Q: The target is an OmpH family outer membrane protein from Fusobacterium, with this sequence: MKKIVLLVFFILEIFSYASNKITTVDEGFLINNYEKTKKYNFLLEEKKRYLEEKYSLNFNDNVEELRKNEEYLEYEKLREEYVREIKSDVEWVMFLTCEEEFLFDKRLVLFGKTKDISKKTLKNLNKIYKFENQFKNFDKNKNLETLV

The starting design is a 73-residue minibinder: SLSEEDRKELLKEFKNAKKRLIKRLQNAEDLNSPETRINMFLLVVVEEMIAKLEAGEEPKQTAGALKDFAKAV

Backbone model:
Amino acid sequence: MKKIVLLVFFILEIFSYASNKITTVDEGFLINNYEKTKKYNFLLEEKKRYLEEKYSLNFNDNVEELRKNEEYLEYEKLREEYVREIKSDVEWVMFLTCEEEFLFDKRLVLFGKTKDISKKTLKNLNKIYKFENQFKNFDKNKNLETLV
Amino acid sequence: SLSEEDRKELLKEFKNAKKRLIKRLQNAEDLNSPETRINMFLLVVVEEMIAKLEAGEEPKQTAGALKDFAKAV
């Protein structure tokens, strides 16, 4: 805790400087361009096509009719989990990327120049996603199985 | 401005910080924990500083502040 607080303070001191502009972000831009979103949309499309072929489902049908199929319910739950995970990723990376006390939605600014952190936040999101993939593939669980 | 000696020493410290971060992330049990999320973000920050120092860019922070940060990681 003490070390983590100190590191967060250093980030604010080292990578932040006083600005006379308000800081903004475009969350929709982040969600849509985040590489994890693209991967998850691809996986959902594959699952949709599988369900359409195997169970003769039409995803344009009434949702109540679709929910009679348990495989569709699992697809719906998976989609909701993906949305929740992506929103969580975007939120904490926006929080750590923002160097100021306040972060505003870009759409709240009618005109004028702002400190827009959308591109920087997206860069951080995609780098973190790359690291997540690298460290998920590290085989640390074999060591735990060996000890059992 | 950064002397050549300071630049070399900062590069060494930041590369050591990168190595410590990678080792922590390899040993992490939960990649979604707050600590692991912060360590991944710190890795982004450290890698960017290494790239800037190698490109000859002048950081806006003092050499002492950067050295303290790198050592704290």

How does it sit on the target?

A: Structures and outcomes here are all computed, so every verdict comes from a prediction rather than an assay. The binder's first helix lays I22, L25 and Q26 against target F135, joined by L31 from the following loop. In its second helix, R37 meets target S88 and W92, F41 touches target L96 and T97, and M40, L43, V44 and E47 gather around target F131. Binder E48 forms a salt bridge with target K127. Binder residues including E35, Q61 and F69 also touch the target's greasy N-terminal stretch.

Q: What happens in the first step, N32->R in the binder?

A: Predicted affinity rises. The asparagine, in the loop before the second helix, has no lasting partner. Arginine reaches target E85 and forms salt bridges with target D89 and E132, and this acidic patch probably outweighs the like charge of nearby target K36. Binder R37 also gains a bridge to target D89, and binder I38 settles against target W92. This design becomes the incumbent, the one on which further replacements are made.

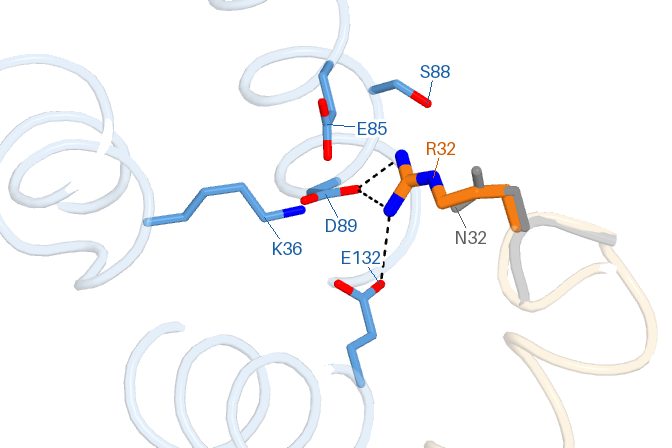
N32->R near target K36, E85, D89 and E132, with the old side chain gray, the new one orange and target residues blue. Throughout, dashed lines are the polar contacts of just the one model drawn; the description keeps to bonds found in a majority of the models.

Q: What about E35->A/M40->L/Q61->E?

A: Together they raise predicted affinity, and all three are carried forward. In the binder's second helix, leucine at 40 keeps methionine's contacts with target I128, F131 and E132, while alanine at 35 gives up target M1 and I4. Loop position 61 lets go of target I14 and F15. The less flexible leucine may suit its largely hydrophobic site, but no single replacement can take the credit.

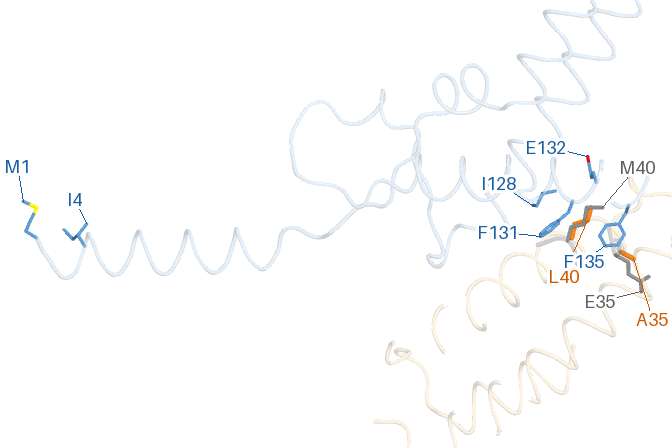
M40->L and E35->A, with target M1, I4, I128, F131, E132 and F135.

Q: How does F41->I fare?

A: Predicted affinity falls sharply, so the incumbent stays. From the second helix, phenylalanine touches target L96 and I128, whereas isoleucine reaches only L96. The binder shifts, and its R37 leaves target S88 and W92 for a salt bridge with target E132. A shorter, branched side chain apparently cannot cover the same hydrophobic surface.

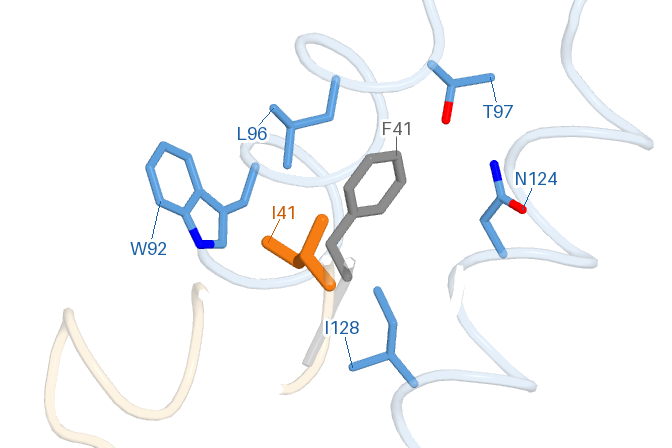
F41->I among target W92, L96, T97, N124 and I128.

Q: And L43->Y, on the same helix?

A: There is a large fall in predicted affinity, and leucine stays. It rests against target F131 and F135, while tyrosine keeps only F131. New contacts elsewhere, such as binder L40 with target F135, do not make up the difference. The bulkier ring with its polar tip may fit poorly beside these phenylalanines.

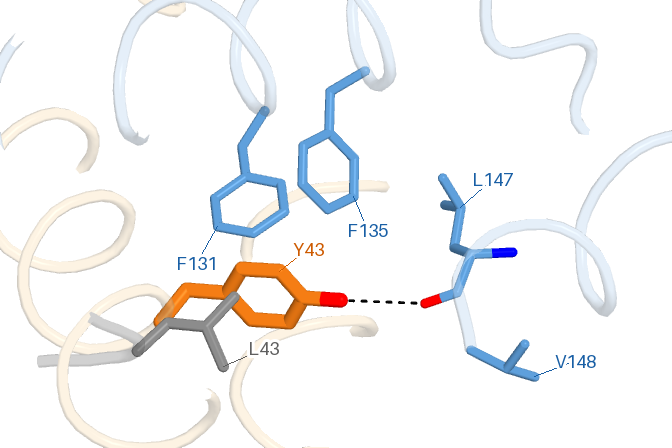
L43->Y beside target F131, F135, L147 and V148.

Q: What does K60->N do?

A: Predicted affinity is essentially unchanged. Neither side chain at this binder loop position holds on to the target. Binder R32 picks up a salt bridge to target E85 with no evident benefit, and the replacement is not kept.

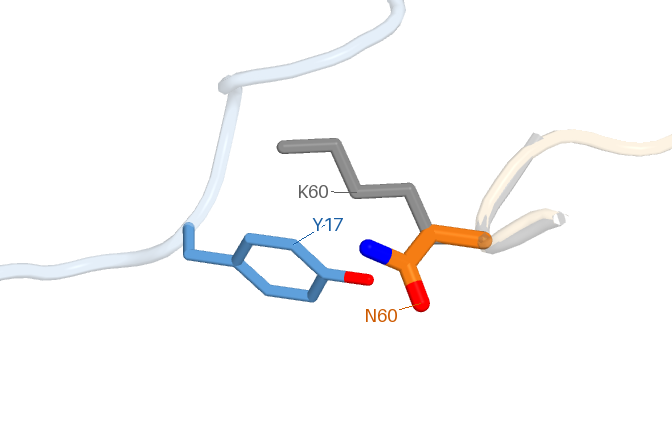
K60->N near target Y17, with the old binder laid onto the new pose.

Q: What comes of Q26->F in the binder's first helix?

A: It lowers predicted affinity and is dropped. Glutamine lies against target F135 and F138, while phenylalanine touches target F138 and L144. Binder I22 gains target V148, but binder L43 loses target F135. Poorer coverage of F135 may be the cost, even though an aromatic ring looks like a natural match here.

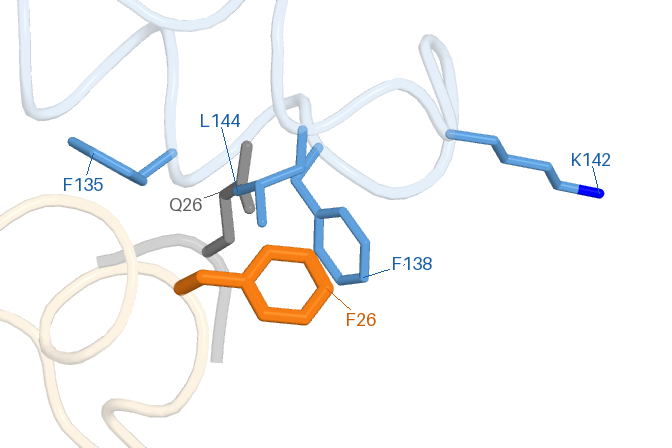
Q26->F with target F135, F138, K142 and L144.

Q: What is the result of F41->R?

A: Predicted affinity falls steeply, and the incumbent stands. The variant cannot be placed reliably on the target, so its contacts are unknown. A charged group is plausibly unwelcome where phenylalanine meets the hydrocarbon side chains of target L96 and I128.

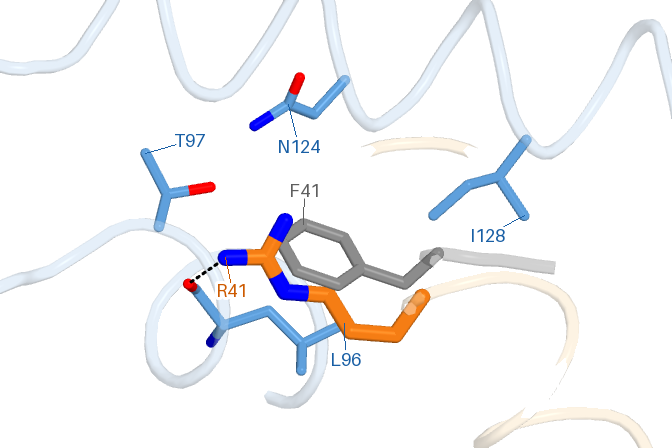
F41->R with target L96, T97, N124 and I128.

Q: How does the step Q26->S/R32->N/E48->D turn out?

A: Predicted affinity falls a long way, and none of these is kept. The binder sits differently, and all three positions lose their partners: target F135 and F138 for position 26, the salt bridges to target D89 and E132 for 32, and those to target K123 and K127 for 48. Each new side chain is shorter, and 32 also loses its charge, but their effects cannot be separated.

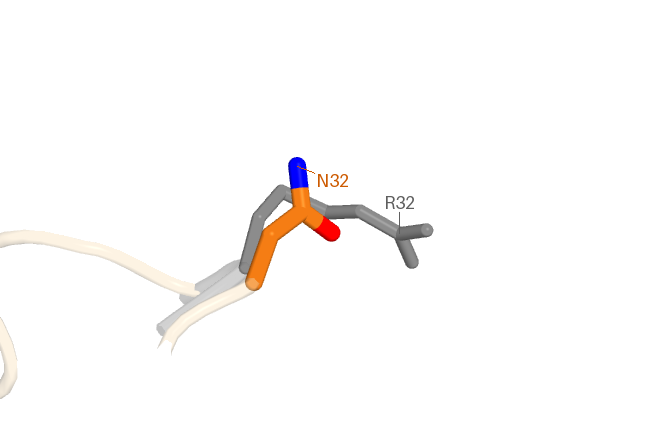
R32->N, with the old binder laid onto the new pose and no target residue close enough to draw.

Q: And Q26->L/R32->H/F41->V?

A: This brings a large fall in predicted affinity, leaving the incumbent in place. No trustworthy pose emerges. The replacements alter the binder's partners for target F135 and F138, for the acidic patch, and for target L96 and I128 all at once, so the blame cannot be assigned.

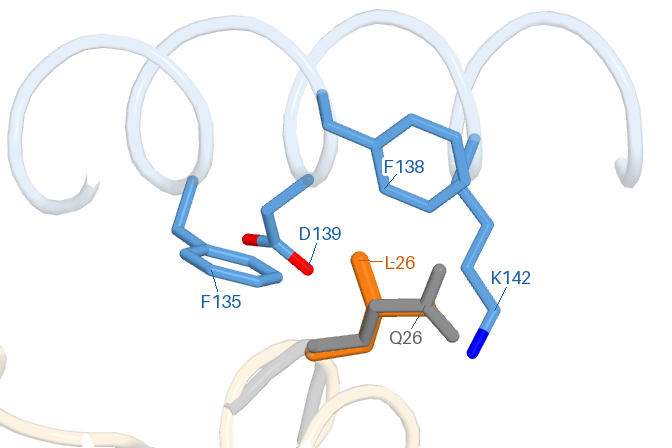
Q26->L near target F135, F138, D139 and K142, with the variant laid onto the earlier design's pose.

Q: What happens with F41->L?

A: Predicted affinity drops heavily, and phenylalanine remains. Leucine holds target L96 but misses target I128, as isoleucine does. The binder moves, and its E48 loses the bridge to target K123. Hydrophobicity alone seems insufficient here without the ring's reach and shape.

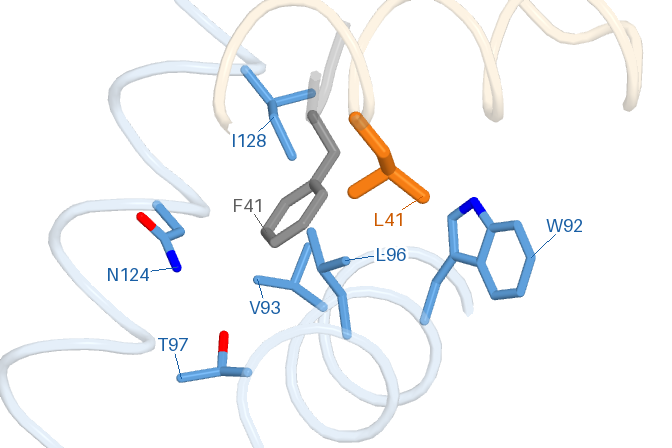
F41->L among target W92, V93, L96, T97, N124 and I128.

Q: What about Q26->R?

A: Predicted affinity rises, making this the new incumbent. Like glutamine, arginine lies against both target F135 and F138, and its flat, positive tip may interact favorably with their rings. Elsewhere, binder R32 gains a bridge to target E85 and binder P34 meets target W92, while binder R37 leaves target S88 and W92 and nears target K36. The gain may therefore be partly indirect.

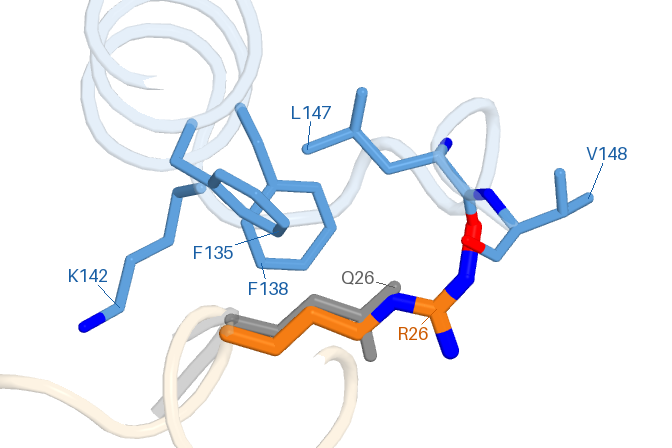
Q26->R with target F135, F138, K142, L147 and V148.

Q: How does E13->L compare with that incumbent?

A: Its predicted affinity is far lower, so it is set aside. Glutamate at this first-helix position has no regular contact with the target. Leucine meets target L96 and N124, but with the binder in a different pose. A new greasy spot may encourage a competing, poorer arrangement.

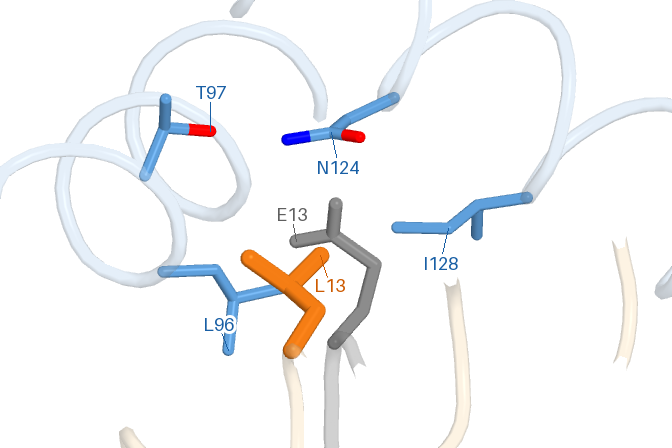
E13->L near target L96, T97, N124 and I128, with the old binder laid onto the new pose.

Q: And P34->V, near the start of the second helix?

A: Predicted affinity falls, and proline is retained. Both residues touch target W92, so the direct contact does not explain it. Binder R37, however, gives up its salt bridges to target D89 and E132 and returns to target S88 and W92. Proline may help position the helix for those bridges.

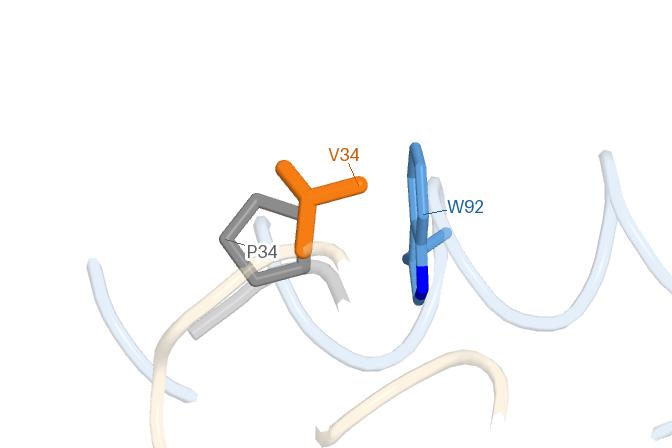
P34->V beside target W92.

Q: What does V44->L do?

A: It sharply lowers predicted affinity and is not kept. Valine, in the second helix, nestles against target K127, I128 and F131. Leucine touches target N124 and K127 instead. The binder shifts, its L40 losing target E132 and its F41 losing target T97, which suggests there is little room for a larger side chain.

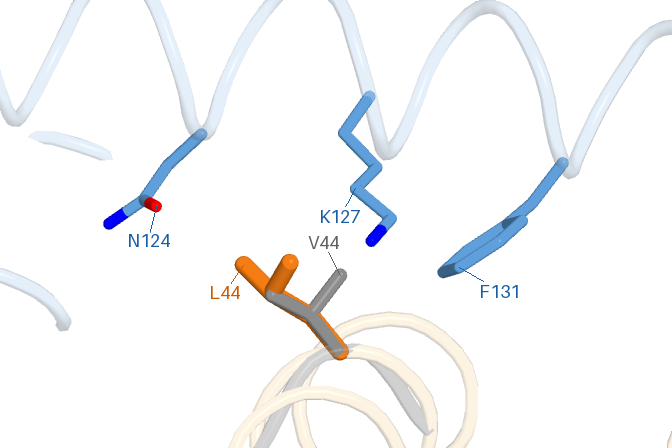
V44->L near target N124, K127 and F131, with the old binder laid onto the new pose.

Q: How does F41->Y fare?

A: Predicted affinity holds about level, and the incumbent keeps phenylalanine. Tyrosine preserves contact with target L96 and I128, loses target T97, and hydrogen-bonds to the backbone of L96. Binder R26 also bonds to the backbone of target K140. These bonds bring no clear gain, so the shared aromatic ring is probably what matters.

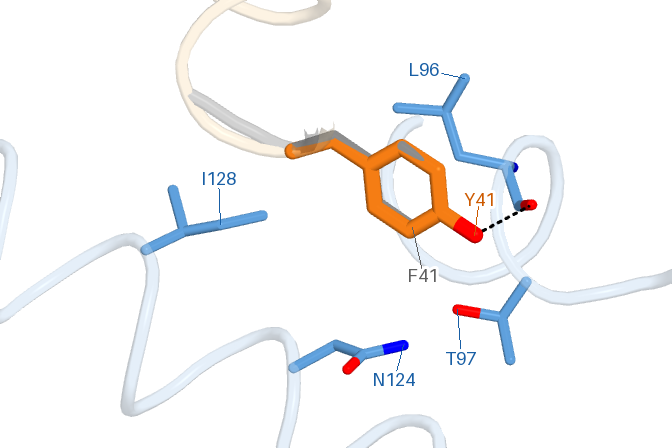
F41->Y near target L96, T97, N124 and I128, with the old binder laid onto the new pose.

Q: What follows from R32->E?

A: Predicted affinity falls steeply, and arginine stays. Its salt bridges with target E85, D89 and E132 vanish, leaving glutamate near the like charge of E85. The binder shifts, and its R37 also loses the bridge to target E132. Together with the first step, this suggests that the patch favors a positive partner.

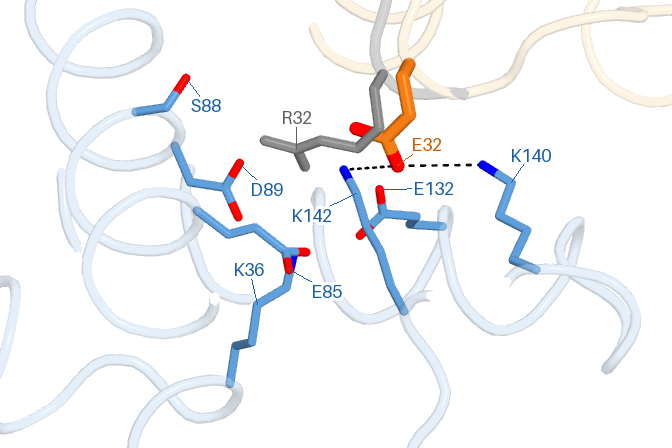
R32->E with target K36, E85, S88, D89 and E132.

Q: Which design is best overall?

A: The one carrying Q26->R/N32->R/E35->A/M40->L/Q61->E. Its predicted affinity is far above that of the start, and its interface is modelled with confidence. Its sequence is: SLSEEDRKELLKEFKNAKKRLIKRLRNAEDLRSPATRINLFLLVVVEEMIAKLEAGEEPKETAGALKDFAKAV

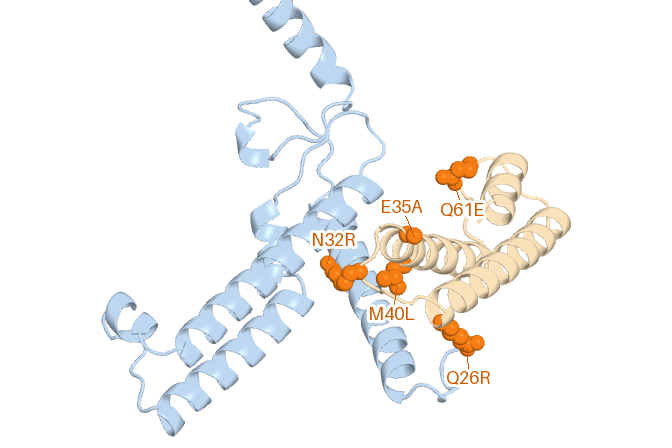
The whole final complex, with the target pale blue, the binder pale orange and side chains that differ from the start as orange spheres.

Q: What does this target want from a binder?

A: The predictions favor a closely fitted hydrophobic face with charged residues around it. Binder position 41 does best with an aromatic ring, phenylalanine or tyrosine, spanning target L96 and I128. Leucines at binder 40 and 43 and a compact valine at 44 cover the area around target F131. Arginine is favored at binder 32, facing target E85, D89 and E132, and at 26, against target F135 and F138. Binder P34 rests on target W92, and binder E48 pairs with target K123 and K127, though no step isolates that glutamate's contribution. Contact with the target's N-terminal stretch appears dispensable.

The predictions disfavor aliphatic or positively charged side chains at binder 41, extra bulk at 43 or 44, a negative charge at 32, phenylalanine at 26, valine at 34, and a greasy residue outside the interface at 13.